# Design review: a minibinder for a Sphingomonas peroxiredoxin

A lone histidine marks one side of this site on a Sphingomonas peroxiredoxin, a helical turn from an arginine. Beyond it lie alanines, leucines and serines, then a pair of glutamates. The binder is a helical protein of 71 residues.

Target sequence: MSVRGVIGLAIIVATADAERLHMALRLAASHAALGGRTRLLLDDVAVPAVQIGGALLESCFELGAEIILCQSGMAAVGLEAGALDGRLQFGGMVSFLAQLENDRLVVV

Starting binder: NMSESDRLAERLVDELERRLSGLKKDASKQEKAFKFAEVFVDFIEENPGLSREEVREIVRAAKEAARKYLQ

Folding the sequences together gives this model.
Amino acid sequence: MSVRGVIGLAIIVATADAERLHMALRLAASHAALGGRTRLLLDDVAVPAVQIGGALLESCFELGAEIILCQSGMAAVGLEAGALDGRLQFGGMVSFLAQLENDRLVVV
Amino acid sequence: NMSESDRLAERLVDELERRLSGLKKDASKQEKAFKFAEVFVDFIEENPGLSREEVREIVRAAKEAARKYLQ
Repeated sequence: MSVRGVIGLAIIVATADAERLHMALRLAASHAALGGRTRLLLDDVAVPAVQIGGALLESCFELGAEIILCQSGMAAVGLEAGALDGRLQFGGMVSFLAQLENDRLVVV
Repeated sequence: NMSESDRLAERLVDELERRLSGLKKDASKQEKAFKFAEVFVDFIEENPGLSREEVREIVRAAKEAARKYLQ
């Protein structure tokens, strides 16, 4: 449930850069803390960075943000994850955009 | 005797009270929510070594404080 007046946010992470991933997670955690509908897609190149994780990623999960791994990156995720967090979702760009509704869309 | 997660949660609540007390008395619910989210994220980033359990407790404390301050 979003807080009244908070437009949903959809974030696409299109980079492998750890600093930009950190900023994307900060944005997601911030928006989720506002009570807004928050979804973040890790594109193929960003998928391995899910293991960087840390407190911001954990905060996203606890605040109800949806963290989605691009399905085409499954092999890369399997090689790097060791054990993936069960709260992660799997999808792709088409399914991500199909659920956009009237969310604000940001590419990081 | 308090656990480290309990101390962290208490520090978050103290920081929320301090930062939110600086808002005008007629601040909107949205202005309070924005300040709340800002303080929460700053706190998480200032404590980068938090464990999963510590984050869980801090989020629980933040949610309880949110109900109090965002009424």

All structures and binding effects here are model predictions, not experimental findings.

The binder's second helix lays Ala37, Phe40, Val41, Ile44 and Glu45 against the target, while its third contributes Arg52, Val55, Arg56, Val59 and Lys63. Each step mutates the binder and is compared with the baseline, the best design up to that point.

## Glu45 to Gln, Lys63 to Ala

There is reason to expect that Glu45 to Gln with Lys63 to Ala weakens binding. Glu45 hydrogen-bonds to target His22 and forms a salt bridge with target Arg26, while Lys63 hydrogen-bonds to the backbone of target Glu62. Glutamine lacks the charge and alanine the donor group. Either loss could matter, but the variant has no reliable pose to inspect.

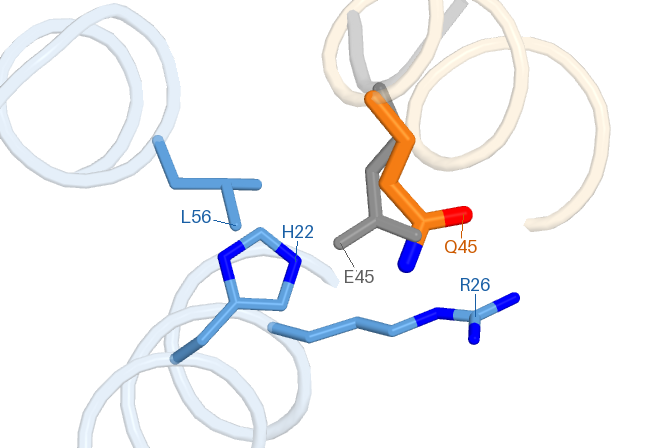
Glu45 to Gln, overlaid on the earlier pose near target His22, Arg26 and Leu56, with the old side chain gray, the new orange and target residues blue. The close-ups each come from a single predicted structure, whose polar contacts are dashed; the text follows the consensus of the predictions, so the two can differ.

## Phe40 to Trp, Arg52 to Lys

All told, the variant with Phe40 to Trp and Arg52 to Lys is predicted to bind more weakly. Phe40 rests on target Ser59 and Leu63, where tryptophan may be too bulky. Lysine keeps the charge that pairs Arg52 with target Glu58 but has less reach. The new placement is too uncertain to test either idea.

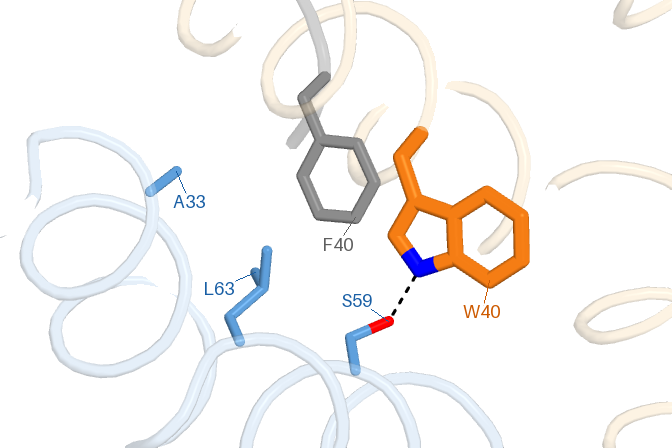
Phe40 to Trp beside target Ala33, Ser59 and Leu63.

## Gln30 to Glu, Glu45 to Lys

The predicted change in binding for Gln30 to Glu with Glu45 to Lys is a decrease. Gln30 has no stable target contact to lose. Lysine at 45, however, would put a positive charge beside target Arg26. Repulsion is a plausible cause, though no dependable complex emerges.

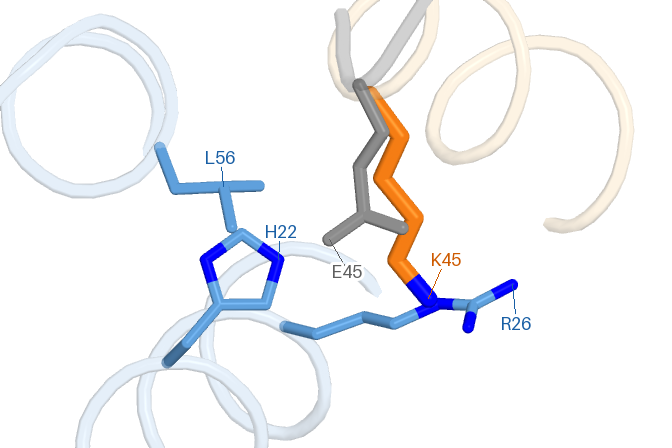
Glu45 to Lys, overlaid on the earlier pose near target His22, Arg26 and Leu56.

## Ala33 to Asn, Arg52 to Tyr

Ala33 to Asn with Arg52 to Tyr can be expected to weaken binding. Binder Ala33 only grazes target Leu34, a nonpolar partner with little to offer an amide, and tyrosine cannot replace the salt bridge to target Glu58. The docking is again unresolved.

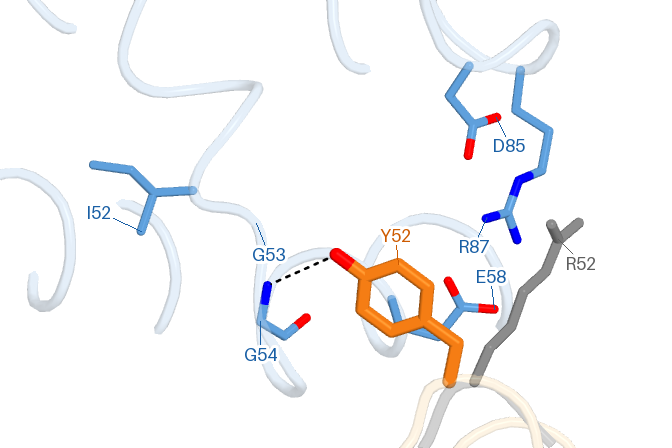
Arg52 to Tyr with target Glu58, Asp85, Arg87 and nearby residues.

## Leu50 to Ala, Ala66 to Leu

Overall, the variant with Leu50 to Ala and Ala66 to Leu is predicted to bind more strongly. Shortening loop residue 50 reduces its packing on target Ala55 to a light touch, and position 66, in the third helix, has no consistent target contact before or after. Binder Phe34 newly packs against target Leu34, hinting at a shift in seating, but the mutated residues' own contacts do not explain the gain. Both mutations enter the baseline.

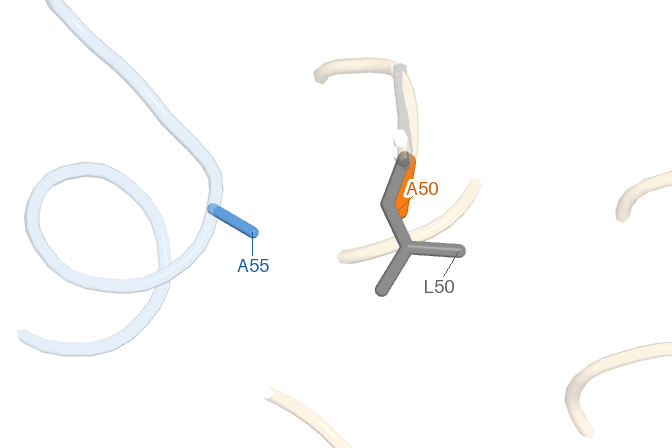
Leu50 to Ala beside target Ala55.

## Ile44 to Met, Ala50 to Leu

For Ile44 to Met with Ala50 to Leu, the computed effect on binding is a decrease. Ile44 covers target Ala55 and Leu56, whereas methionine keeps only Ala55. The restored Leu50 merely brushes that alanine, and binder Val55 loses target Ser59. Branched isoleucine may fill this spot better than a flexible chain.

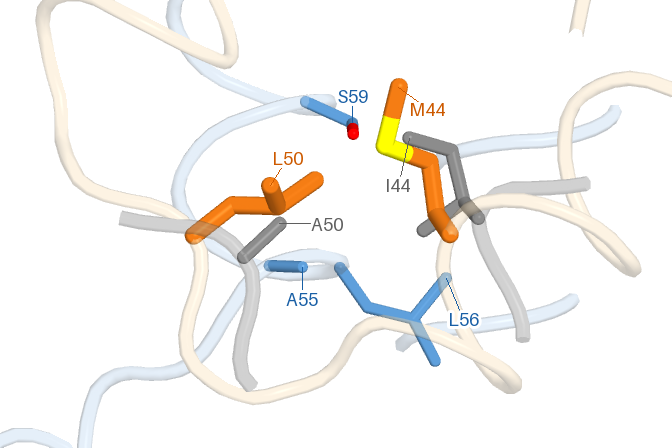
Ile44 to Met and Ala50 to Leu near target Ala55, Leu56 and Ser59.

## Ala37 to Leu, Glu45 to Asp

There is reason to expect that Ala37 to Leu with Glu45 to Asp makes binding much weaker. Ala37 sits against target Ala33 and Leu34, possibly with no room for leucine. Aspartate keeps the charge at 45 but may fall short of target His22 and Arg26. Without a trustworthy pose, both remain inferences.

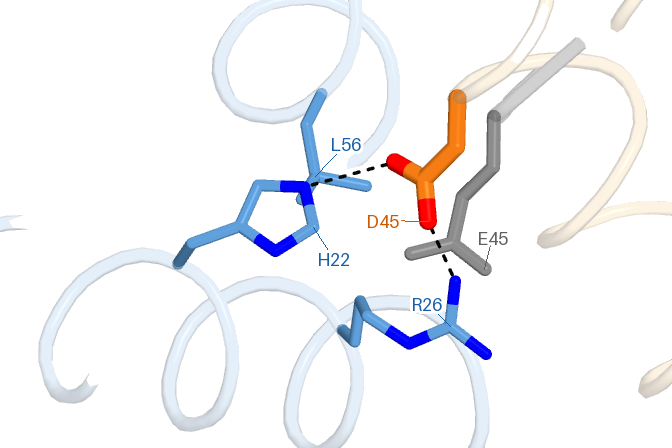
Glu45 to Asp near target His22, Arg26 and Leu56.

## Phe36 to Tyr, Lys63 to Val

On balance, the variant with Phe36 to Tyr and Lys63 to Val is predicted to bind far more weakly, and it finds no clear placement. Phe36 just reaches target Ala33, and an added hydroxyl could be awkward there. Valine cannot donate the side-chain hydrogen bond that Lys63 makes to the backbone of target Glu62.

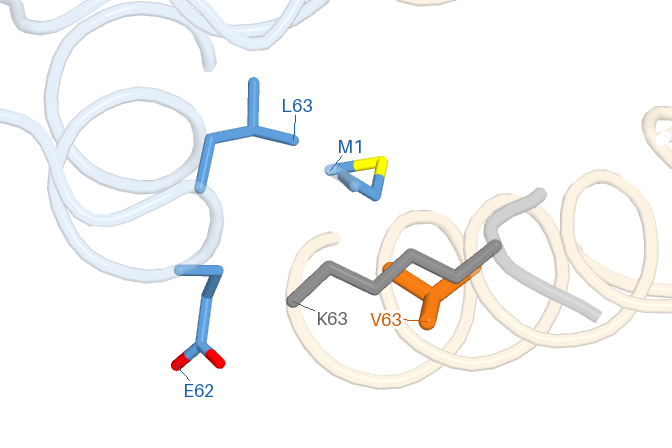
Lys63 to Val near target Met1, Glu62 and Leu63.

## Ala33 to Leu, Val41 to Glu

The modelled change in binding for Ala33 to Leu with Val41 to Glu is a large decrease. Position 33 starts with only a glancing contact to target Leu34, while Val41 packs on target Ser30. Glutamate could bury a charge there, but the unsettled pose leaves the two mutations' roles open.

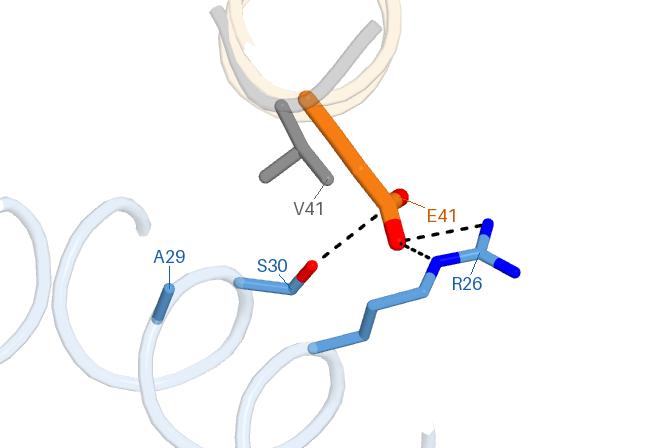
Val41 to Glu near target Arg26, Ala29 and Ser30.

## Ala37 to Ile, Arg56 to Ile

Ala37 to Ile with Arg56 to Ile is expected to weaken binding sharply. Isoleucine adds branched bulk where alanine meets target Ala33 and Leu34, and at 56 it removes the charge that pairs with target Glu62. Crowding is one possible reason that no convincing complex results.

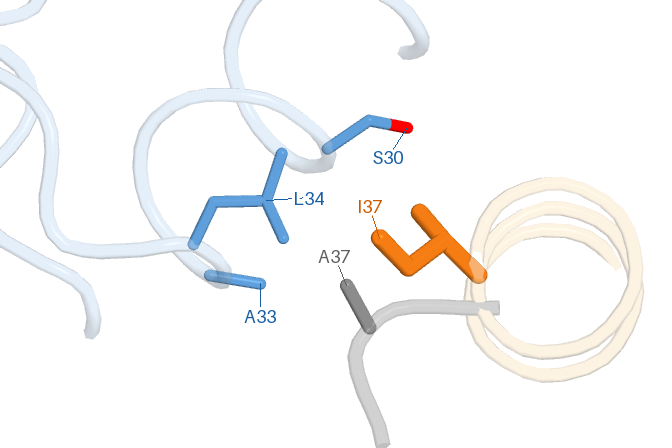
Ala37 to Ile beside target Ser30, Ala33 and Leu34.

## Val39 to Thr, Ala62 to Phe

All told, the variant with Val39 to Thr and Ala62 to Phe is predicted to bind far more strongly. Position 39 makes no lasting target contact in either form. At 62, where alanine made none, the new ring packs on target Ala33 and Leu63. Covering this nonpolar patch is the likeliest explanation, although the mutations arrive together.

The gain comes even as binder Arg56 loses its salt bridge to target Glu62, along with its proximity to the like-charged target Arg87. Both mutations are carried forward.

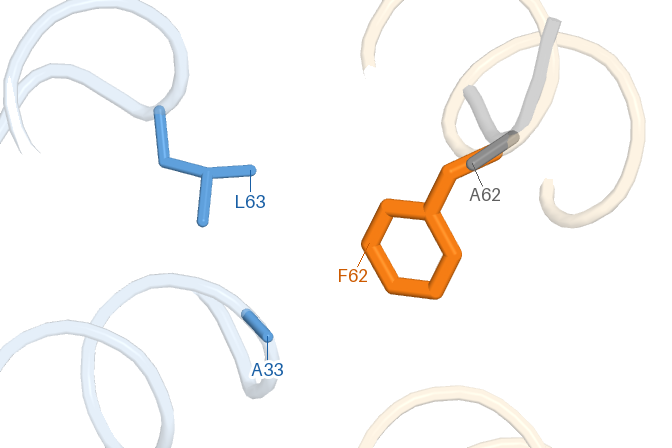
Ala62 to Phe beside target Ala33 and Leu63.

## Lys29 to His, Phe40 to Leu

For Lys29 to His with Phe40 to Leu, the predicted change in binding is essentially none. Position 29 stays off the interface. Leucine at 40 keeps target Leu63 but gives up target Ser59. Meanwhile binder Val41 picks up target Ala29, and Arg56 regains its bridge to target Glu62, so the changes may offset one another. The baseline keeps Lys29 and Phe40.

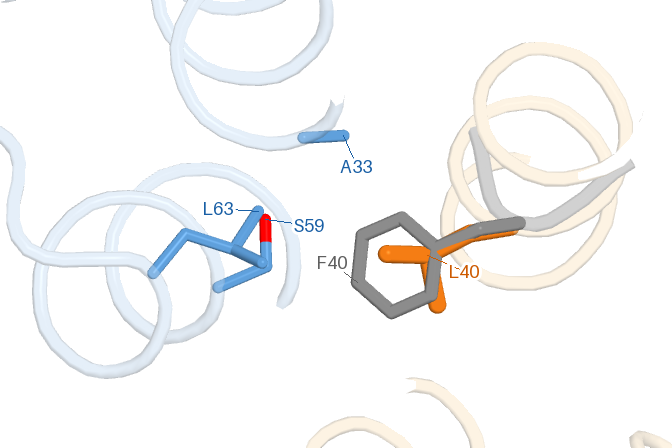
Phe40 to Leu beside target Ala33, Ser59 and Leu63.

## Ala37 to Trp, Val41 to His

There is reason to expect that Ala37 to Trp with Val41 to His greatly weakens binding. Two rings replace small side chains on successive helical turns, facing target Ala33, Leu34 and Ser30. They may hold the helices apart, though the model offers no firm pose.

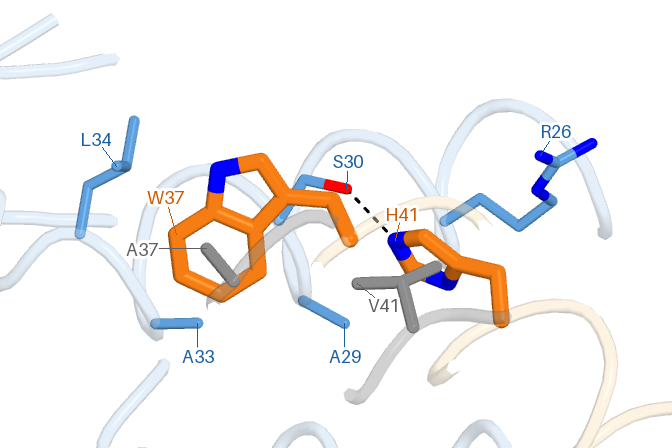
Ala37 to Trp and Val41 to His along target Arg26, Ala29, Ser30, Ala33 and Leu34.

## Val59 to Ile, Leu66 to Phe

Taken as a whole, the variant with Val59 to Ile and Leu66 to Phe is predicted to bind much more weakly. Leu66 now packs on target Met1, as does its replacement. Isoleucine at 59 keeps target Glu62 but trades target Leu63 for Ser59, which binder Val55 loses. The extra methyl group may disturb the third helix's fit.

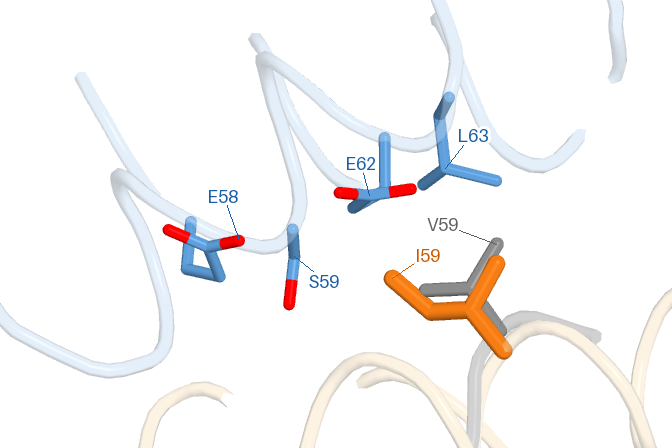
Val59 to Ile among target Glu58, Ser59, Glu62 and Leu63.

## Ala37 to Met, Val41 to Ser

The computed change in binding for Ala37 to Met with Val41 to Ser is a steep decrease, with no credible pose. Even flexible methionine may not fit against target Ala33 and Leu34, and serine offers target Ser30 less packing surface than valine. Every enlargement of Ala37 has now fared badly, though always alongside another mutation.

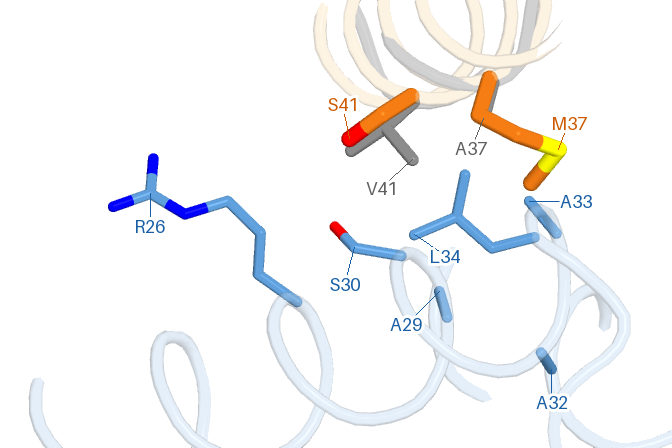
Ala37 to Met and Val41 to Ser, overlaid on the earlier pose near target Ser30, Ala33 and Leu34.

## Lys29 to Arg, Arg52 to Phe

Lys29 to Arg with Arg52 to Phe can be expected to weaken binding. Position 29 still has no regular target partner. In this baseline Arg52 bridges both Glu58 and Asp85 of the target, while phenylalanine only packs on Glu58. Those salt bridges appear to outweigh any repulsion from nearby target Arg87.

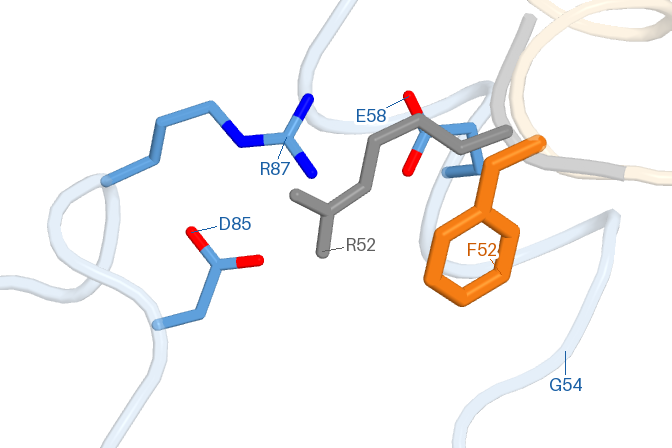
Arg52 to Phe near target Gly54, Glu58, Asp85 and Arg87.

## Gln30 to Arg, Phe62 to Ala

Overall, the variant with Gln30 to Arg and Phe62 to Ala is predicted to bind far more weakly. The new Arg30 skims target Arg4, a like charge. Alanine at 62 gives up target Ala33 and Leu63, and binder Val59 also loses that leucine. This mirrors the step that introduced Phe62 and strengthens the case for the ring without isolating it.

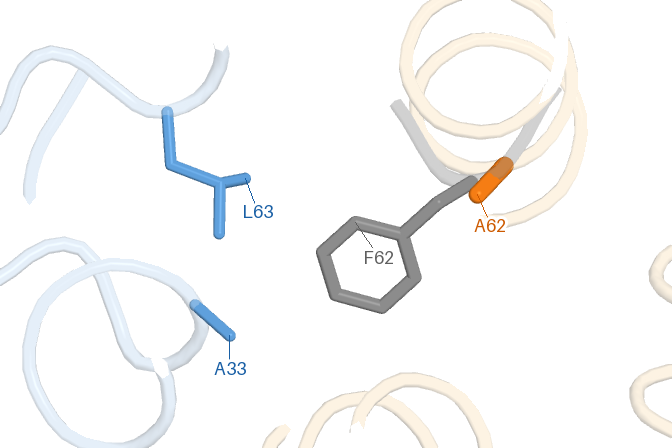
Phe62 to Ala beside target Ala33 and Leu63.

## Ala33 to Leu, Phe34 to Ile

For Ala33 to Leu with Phe34 to Ile, the predicted change in binding is an increase. Where alanine only grazed target Leu34, leucine packs against it and reaches target Val3, probably extending the hydrophobic interface. Binder position 34 touches target Leu34 lightly in both forms.

The result also suggests that Val41 to Glu was the liability when paired with Leu33 earlier, although the baseline has since changed. Leu33 and Ile34 are both retained.

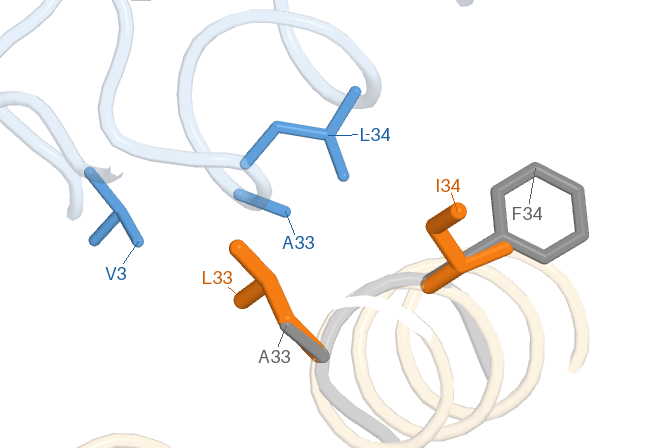
Ala33 to Leu and Phe34 to Ile near target Val3, Ala33 and Leu34.

## Lys29 to Arg, Val59 to Ile

There is reason to expect that Lys29 to Arg with Val59 to Ile weakens binding. Position 29 remains out of steady contact, and isoleucine keeps all of valine's partners, target Ser59, Glu62 and Leu63. However, binder Ile44 and Val55 both lose target Ser59. Val55 loses it in both Ile59 variants, suggesting that the larger residue displaces its neighbors.

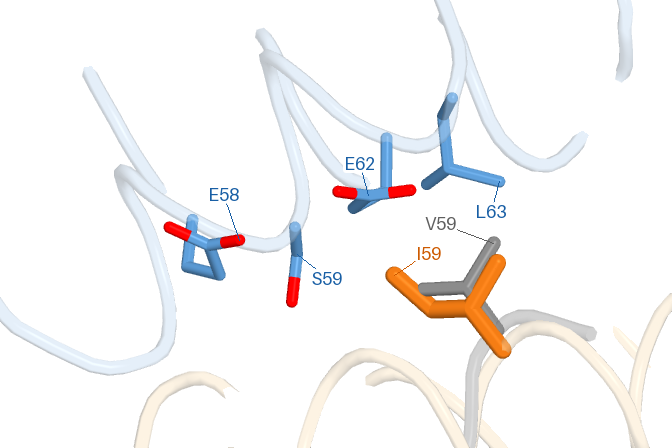
Val59 to Ile with target Glu58, Ser59, Glu62 and Leu63.

## The resulting design and the target's preferences

The best design carries Ala33 to Leu, Phe34 to Ile, Val39 to Thr, Leu50 to Ala, Ala62 to Phe and Ala66 to Leu. It is predicted to bind far more strongly than the starting binder, with a confidently modelled interface.

Final binder: NMSESDRLAERLVDELERRLSGLKKDASKQEKLIKFAETFVDFIEENPGASREEVREIVRAFKEALRKYLQ

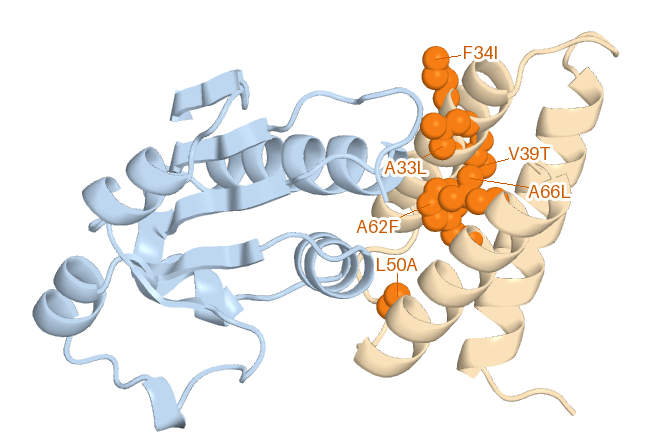
The final complex, with the target pale blue, the binder pale orange and side chains that differ from the start as orange spheres.

Every step changes two residues, so preferences at single positions are inferred. The predictions favor a closely fitted nonpolar center: small Ala37 against target Ala33 and Leu34, Val41 on target Ser30, and Ile44, Val55 and Val59 around target Ser59. Position 40 accepts phenylalanine or, apparently, leucine against target Leu63. Added bulk looks useful where alanine leaves target surface uncovered, with Phe62 over target Ala33 and Leu63, and Leu33 reaching target Val3 and Leu34.

Around that center, the predictions favor long polar side chains: Glu45 for target His22 and Arg26, Arg52 for target Glu58 and Asp85, and Lys63 for the backbone of target Glu62. The salt bridge from Arg56 seems dispensable. They argue against enlarging positions 37 or 59, putting polar or charged residues at 41, and shortening or neutralizing the side chains at 45, 52 and 63.